# Mutating a nanobody against a Sporotomaculum protein

The surface this nanobody covers is a patch of beta strands and neighboring loops, mixing aromatic, polar and charged side chains. It belongs to a copper amine oxidase-like N-terminal domain-containing protein from Sporotomaculum syntrophicum. Every structure and outcome here is computed, not measured.

Target: MLFSNIRVVVDGALLLDTDEPFLLNGRVYVPLRTVAEALDKEVAWQDNLVLIGSGKQGLLLPYLAPPSVHGVNWRVGESQVNGTVYEQGFHVVGMKGWKEADMTFNVGQKYIKEISGSIALDDGNKENVQPVKVKIMLDKEIIWQGTLKSGQKPIPITIKPAVKSRQIIVQMDNLAETRIDFIGFKAKY

Starting nanobody: QVQLVESGGGSVQAGGSLRLSCVASGDTDSIDLVGWFRQAPGKEREGVAALRPLLDTTYYADSVKGRFTVSLDNAKNTVYLQMNSLKPEDTALYYCAARTKYPSPSDGYEGYAYWGQGTQVTVSA

Modelled complex:
């Protein structure tokens, strides 16, 4: 670590009462909490995640709990639907040999105030894929269900269950090897 | 820790039935998904059926759908695989496996952290 009297200016104001920034391997390292708070963002620590500004805006479901999956592969990342790129969300891709699949988030009796985002078939799918049935559940309670068809715009979802739940479950039927995008799909709690 | 023990394997003629059992012990409350897998000599291990214990949701591979049924007895911490209309192609070593509620990237084959020893099923023509 190299200390060289590095100072941080946030929106034109000198940052005071903070640990001194330092150089390491040609990179500047700054005190995260002080900088984030100067930008009016909260900082929290959860498991191995540093969360900046995520309190009232919610977390993408995989950041709330790592999903336990059956019959799909999944990834956090961007998606493309009808030519529009969406930078935040996650997706699933059905695995060969399984018609039915699920994505289960074990949230341990967490209060779920709201679930929101959009759902769509990705542009990377083959043309004319079979319709995919999707259910979203809190434990045994179905809180949303629908069918995804080729060429549709993203379907917006906003559900305010305001209940505790052990699991958030996404069940998918007739999935085949289809990719489904969960665009900005978050839970507030 | 979770331990899994399979039983119920054996030999049967084509068209027959067998019921496999998978008894779980240890930290069974941590189990989120139970899977049945099989491996024939010279072939890759493949998934056969799966069950989510919390909601008793079941899944079947296309090759066994309609012939195999997976079920749960919570009181005995036991998952069953009922295999009907057996074919010589079903001959394999059958394993049960469990995935926990909080999966790790370092978990075993297909994300299943715990595996039984296997039970042999042989189907003669």
């Amino acid at each position: 670590m190299l200390f060289s009297n590095i100072r941080v200016v946030v929106d034109g104001a000198l940052l005071l009462d903070t640990d001194e920034p330092f150089l390491l391997n040609g990179r500047v390292y700054v005190p995260l909490r002080t900088v984030a708070e100067a930008l009016d963002k909260e900082v929290a620590w959860q498991d191995n995640l540093v969360l900046i500004g995520s309190g009232k805006q919610g977390l993408l479901l995989p950041y709330l709990a790592p999903p336990s999956v059956h019959g799909v592969n999944w990834r956090v990342g961007e998606s493309q639907v009808n030519g529009t790129v969406y930078e935040q969300g996650f997706h699933v891709v059905g695995m060969k040999g399984w018609k039915e699949a699920d994505m289960t988030f074990n949230v341990g009796q967490k209060y779920i105030k709201e679930i929101s985002g959009s759902i769509a078939l990705d542009d990377g799918n083959k043309e004319n894929v079979q319709p995919v049935k999707v259910k979203i559940m809190l434990d045994k309670e179905i809180i949303w269900q629908g069918t995804l068809k080729s060429g549709q715009k993203p379907i917006p979802i906003t559900i305010k269950p305001a209940v505790k739940s052990r699991q958030i479950i996404v069940q998918m039927d007739n999935l085949a090897e289809t990719r489904i995008d969960f665009i900005g799909f978050k839970a507030k709690y | 820790q979770v331990q899994l023990v399979e039983s119920g394997g054996g030999s049967v003629q084509a068209g027959g039935s067998l019921r496999l059992s998978c008894v779980a012990s240890g930290d069974t409350d941590s189990i989120d998904l139970v899977g049945w897998f099989r491996q024939a000599p010279g072939k890759e291990r493949e998934g056969v059926a799966a069950l989510r214990p919390l909601l008793d949701t079941t899944y079947y591979a296309d090759s066994v759908k309609g012939r195999f049924t997976v079920s749960l007895d919570n009181a005995k911490n036991t998952v069953y695989l009922q295999m009907n209309s057996l074919k010589p192609e079903d001959t394999a070593l059958y394993y049960c496996a469990a995935r926990t509620k909080y999966p790790s990237p370092s978990d075993g084959y297909e994300g299943y952290a715990y595996w039984g020893q296997g039970t042999q099923v042989t189907v003669s023509a």

Residues are numbered sequentially along each chain, without an antibody scheme. Mutations are always in the binder, and each variant is built on and compared with the incumbent, the best design so far.

## 1. Ser104→Pro

Q: What is the predicted effect of Ser104→Pro on binding?

A: Positive. Neither residue holds a steady target contact from this CDR3 position. Farther along, however, binder Asp107 now rests against target Asn73 and hydrogen-bonds to the Trp74 backbone, while binder Gly108's backbone bonds to Asn73. Proline may stiffen the loop in a useful shape. This variant becomes the incumbent.

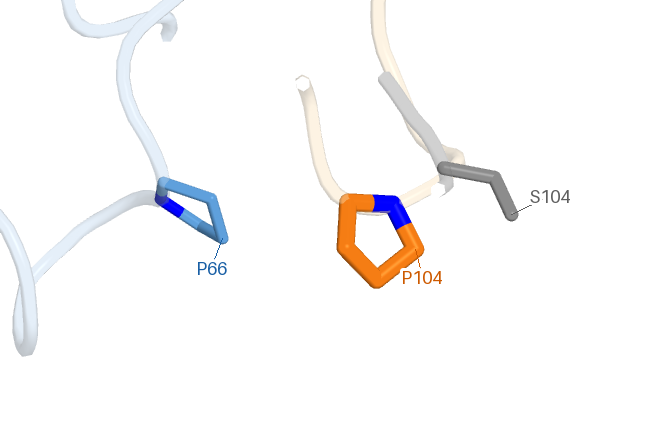
Ser104→Pro near target Pro66, with the old side chain gray, the new one orange and target residues blue. These views use one predicted model apiece and draw its polar contacts as dashes; the text goes by what most predictions agree on, which may be fewer bonds.

## 2. Tyr109→Lys

Q: Verdict on Tyr109→Lys?

A: Detrimental, by prediction. This CDR3 tyrosine lies against target Met95 and hydrogen-bonds to Trp98, whereas lysine only grazes Asn73 and Trp74. The contacts just gained by binder Asp107 and Gly108 also vanish, suggesting that the ring anchors the loop.

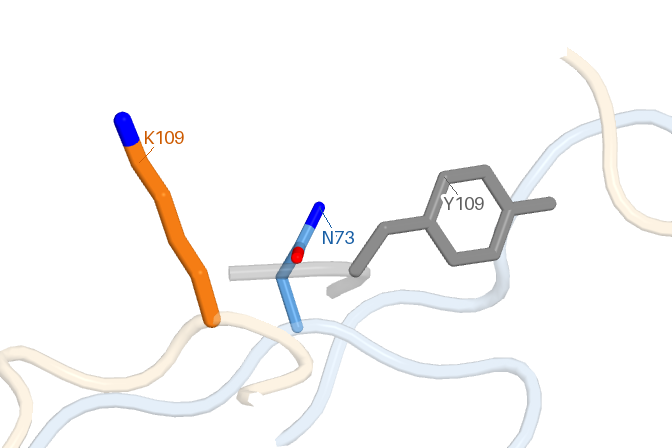
Tyr109→Lys beside target Asn73, with the old binder overlaid on the new pose.

## 3. Leu55→Met and Lys101→Ile

Q: Do Leu55→Met and Lys101→Ile do anything to binding?

A: Yes, they weaken predicted binding greatly. In CDR2, methionine gives up leucine's packing against target Asp139 and Lys140 and merely brushes Gln167. In CDR3, isoleucine loses lysine's contact with target Asn106. Other packing slips too, and neither mutation can be blamed alone.

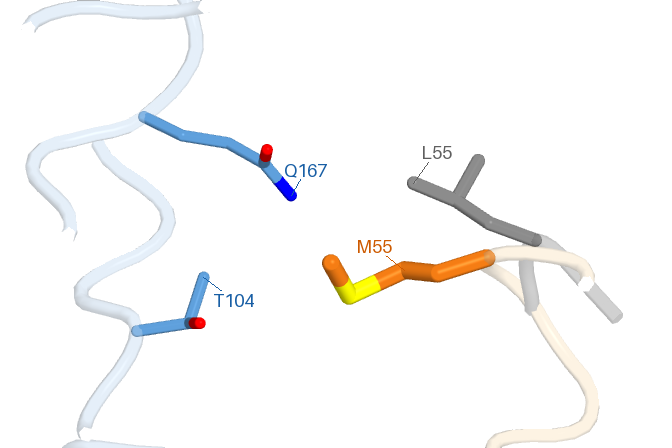
Leu55→Met with target Thr104 and Gln167, the old binder overlaid on the new pose.

## 4. Leu54→Phe and Tyr59→His

Q: If Leu54→Phe and Tyr59→His were the only differences from the incumbent, would binding stay the same?

A: No, it is predicted to fall sharply. Both sit in CDR2. Phenylalanine keeps leucine's contacts with target Arg166 and Gln167 and reaches Asp139, which binder Leu55 loses. Histidine retains tyrosine's hydrogen bond to target Asp102 but no longer packs against it or Glu100. This pair cannot separate the two effects.

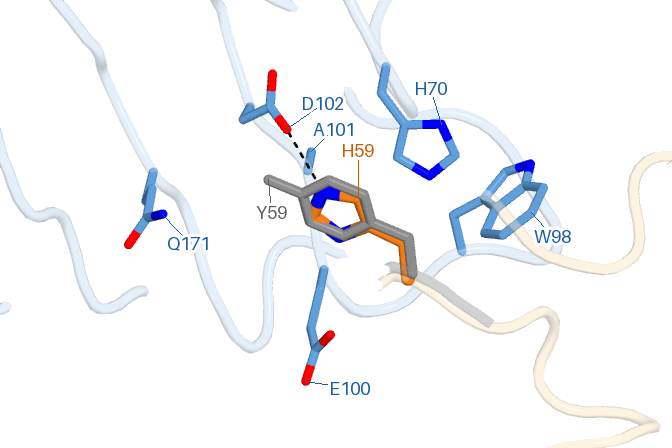
Tyr59→His among target His70, Trp98, Glu100, Ala101 and Asp102.

## 5. Leu33→Phe and Ser106→Leu

Q: Does the variant with Leu33→Phe and Ser106→Leu lose affinity?

A: Yes, a great deal of predicted affinity. In the incumbent, CDR1's Leu33 skims target Ser68, Val69 and His70, and CDR3's Ser106 skims Val69 and Trp74. The variant cannot be placed reliably on the target. Extra bulk at either site may be responsible.

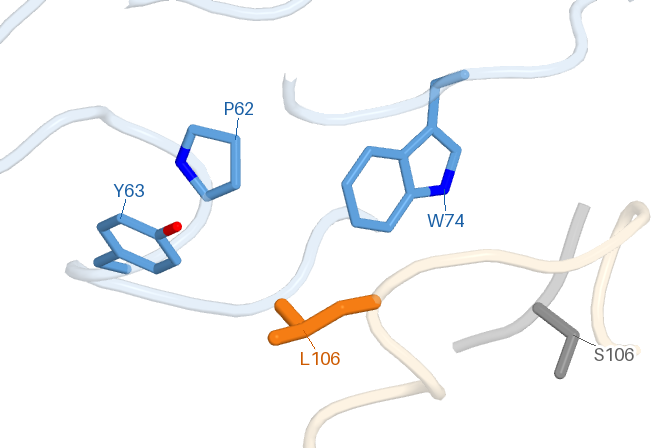
Ser106→Leu near target Pro62, Tyr63 and Trp74, with the variant overlaid on the earlier pose.

## 6. Tyr59→His

Q: Briefly, what should we expect from Tyr59→His alone?

A: It is expected to diminish binding severely. Tyrosine nestles among target His70, Trp98, Glu100, Ala101 and Asp102, hydrogen-bonding to the last. With histidine, the binding geometry becomes uncertain. This mutation therefore does harm without Leu54→Phe, perhaps because the smaller ring underfills the site.

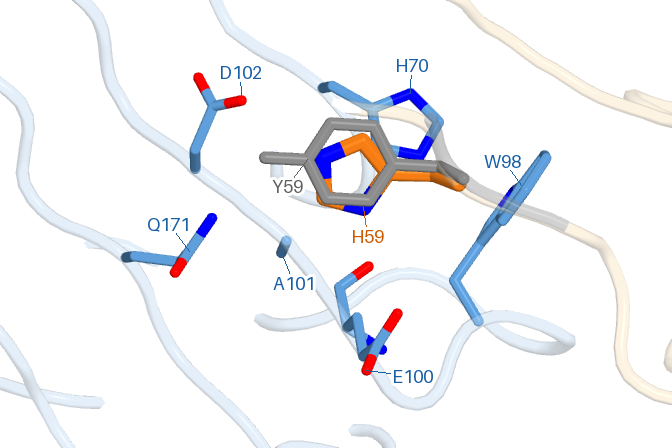
Tyr59→His near target His70, Trp98 and Asp102, with the variant overlaid on the earlier pose.

## 7. Tyr59→Met

Q: How does Tyr59→Met affect predicted binding?

A: Negatively, and by a lot. Again no dependable pose emerges. Methionine is hydrophobic but has neither ring nor hydroxyl. Together with histidine, this suggests that the site wants both tyrosine's broad face and its reach to target Asp102.

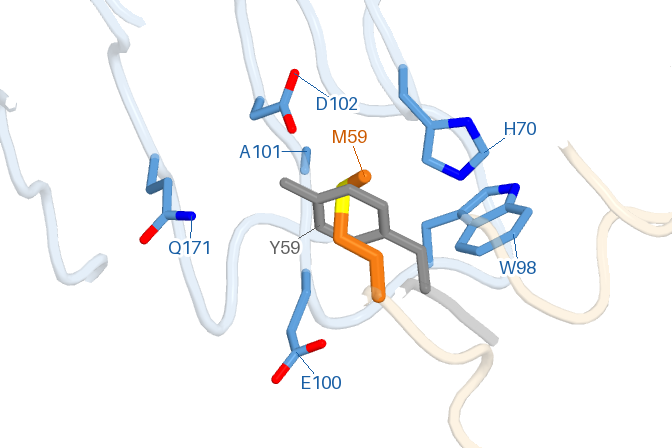
Tyr59→Met among target His70, Trp98, Glu100, Ala101 and Asp102.

## 8. Pro105→Phe

Q: Verdict on Pro105→Phe?

A: About neutral in the prediction. This CDR3 proline touches target Pro66, and phenylalanine adds Pro62, Tyr63 and Trp74. Meanwhile, binder Asp107 trades its Asn73 packing and Trp74 backbone bond for a salt bridge to target Arg75. Gains and losses may cancel, and the incumbent stays.

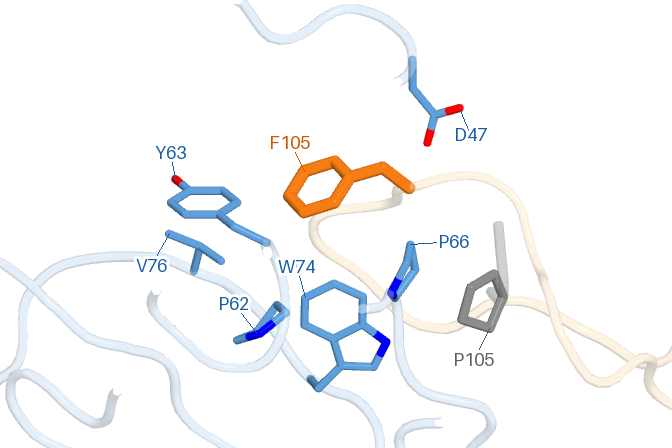
Pro105→Phe with target Pro62, Tyr63, Pro66 and Trp74, the old binder overlaid on the new pose.

## 9. Asp107→Leu

Q: Does Asp107→Leu change binding at all?

A: Yes, it weakens modelled binding. Aspartate packs against target Asn73 and hydrogen-bonds to Trp74, including its backbone. Leucine's side chain cannot make such bonds and only grazes Trp74. Binder Gly108 and Tyr109 lose their grip too, so a polar group here may secure the whole stretch.

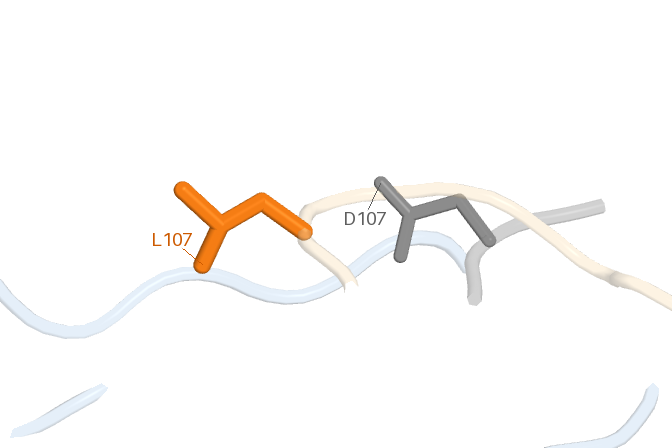
Asp107→Leu with the old binder overlaid on the new pose and no target residue near enough to draw.

## 10. Asp107→Trp and Gly108→Phe

Q: With only Asp107→Trp and Gly108→Phe changed, would binding hold steady?

A: No, predicted binding drops steeply. Tryptophan settles against target Tyr63 and phenylalanine against Arg75, but the original hydrogen bonds to Trp74 and Asn73 disappear, along with binder Tyr109's contacts. The two rings together probably pull CDR3 off that strand.

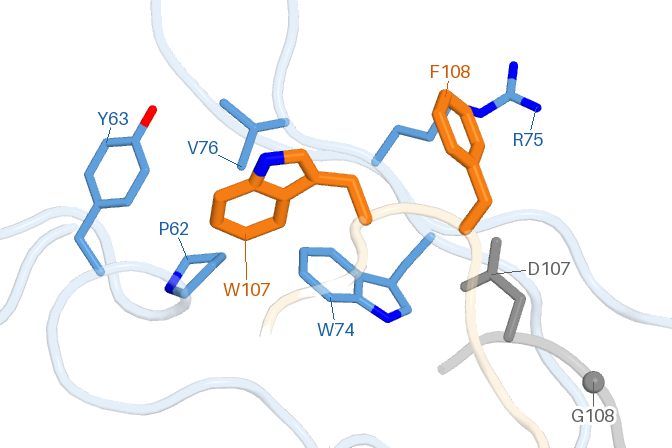
Asp107→Trp and Gly108→Phe near target Tyr63, Trp74 and Arg75, with the old binder overlaid on the new pose.

## 11. Tyr102→Ser and Asp107→Ser

Q: Do Tyr102→Ser and Asp107→Ser cost affinity?

A: No, predicted affinity rises. CDR3 position 102 has no steady target contact before or after. Ser107 preserves the packing against target Asn73 and the bond to Trp74's backbone, while binder Gly108 gains a backbone-to-backbone bond with target Val72. A smaller polar residue may let the loop sit closer, though either mutation could deserve the credit. This is the new incumbent.

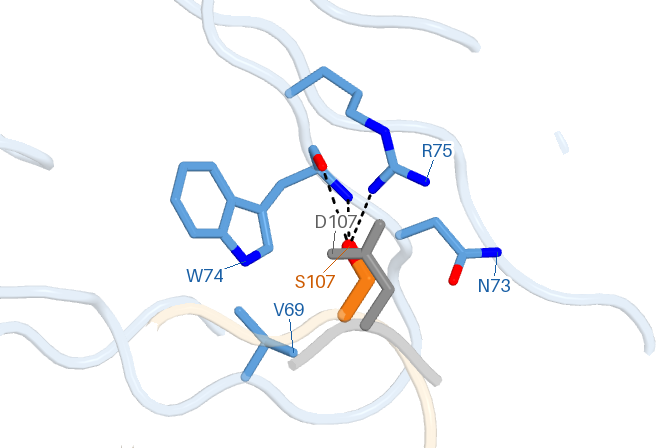
Asp107→Ser beside target Val69, Asn73, Trp74 and Arg75.

## 12. Pro105→Gly

Q: What is the short answer on Pro105→Gly?

A: Expect diminished binding. Proline now lies against target Trp74, whereas glycine only skims Leu49 and Tyr63. The pose shifts, and binder Leu54 loses target Arg166 and Gln167. Since phenylalanine was tolerated earlier, this position may need a nonpolar side chain more than proline specifically.

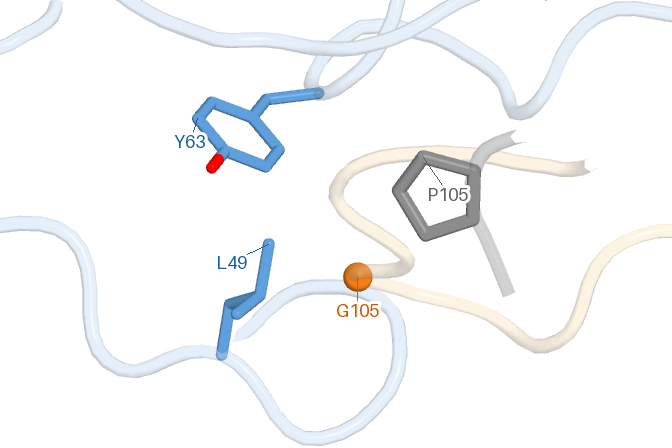
Pro105→Gly near target Leu49 and Tyr63, with the old binder overlaid on the new pose.

## 13. Ser107→Ala

Q: What is the computed effect of Ser107→Ala?

A: Negative, strongly so. Alanine still touches target Asn73, but the hydrogen bond to Trp74's backbone goes, as does binder Gly108's bond to target Val72. Only a hydroxyl has been removed, so smallness alone seems insufficient.

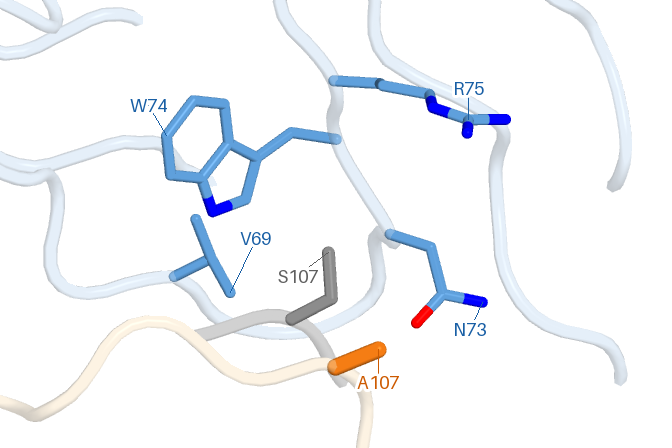
Ser107→Ala beside target Val69, Asn73, Trp74 and Arg75.

## 14. Pro105→Gly and Ser106→Lys

Q: Verdict on Pro105→Gly with Ser106→Lys?

A: Predicted to be detrimental. Glycine replaces proline's packing on target Trp74 with a backbone hydrogen bond. Lysine loses serine's backbone bond to Trp74 and hardly reaches Val69 and Asn73, while binder Ser107 loses its contacts. Glycine alone already hurts, so lysine's share is unclear.

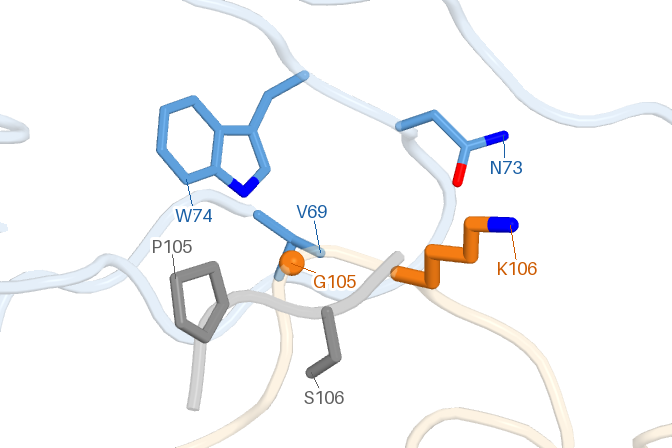
Pro105→Gly and Ser106→Lys near target Val69, Asn73 and Trp74, with the old binder overlaid on the new pose.

## 15. Gly108→Ser

Q: Does Gly108→Ser make any difference to binding?

A: Yes, it greatly weakens predicted binding. Glycine's backbone hydrogen-bonds to target Val72 and Asn73, while serine just brushes Asn73. Even a small side chain may crowd this close approach or disfavor the backbone shape it needs.

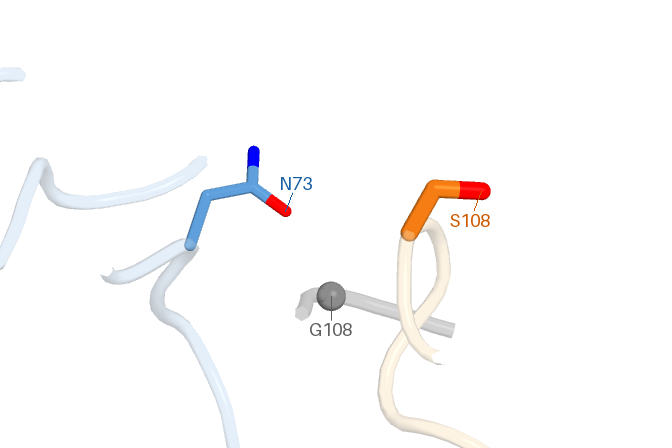
Gly108→Ser beside target Asn73, with the old binder overlaid on the new pose.

## What this target wants

The best design is variant 11, carrying Tyr102→Ser, Ser104→Pro and Asp107→Ser. Its modelled interface is confident, and its predicted binding is far better than the starting nanobody's.

Final nanobody: QVQLVESGGGSVQAGGSLRLSCVASGDTDSIDLVGWFRQAPGKEREGVAALRPLLDTTYYADSVKGRFTVSLDNAKNTVYLQMNSLKPEDTALYYCAARTKSPPPSSGYEGYAYWGQGTQVTVSA

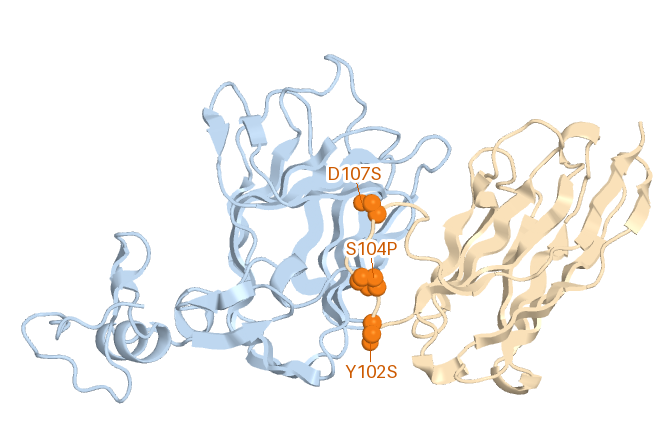
The final complex, with the target pale blue, the binder pale orange and the side chains at 102, 104 and 107 as orange spheres.

The predictions favor keeping binder Tyr59 against target His70, Trp98 and Asp102, with Leu54 and Leu55 covering Arg166, Gln167, Asp139 and Lys140. Binder Arg52 forms a salt bridge with target Asp102 and, like binder Asp32, hydrogen-bonds to target Ser68, though neither binder residue was varied.

In CDR3, they favor a loop fitted closely to target Val72, Asn73 and Trp74. That means proline at binder position 104, a nonpolar ring at 105, a small hydrogen-bonding side chain at 107, glycine at 108 and tyrosine at 109, reaching target Met95 and Trp98.

They disfavor replacing Tyr59 or Tyr109, glycine at 105, a nonpolar residue at 107 and a side chain at 108. Extra hydrophobic contact appears to be a poor trade when it costs hydrogen bonds to this strand.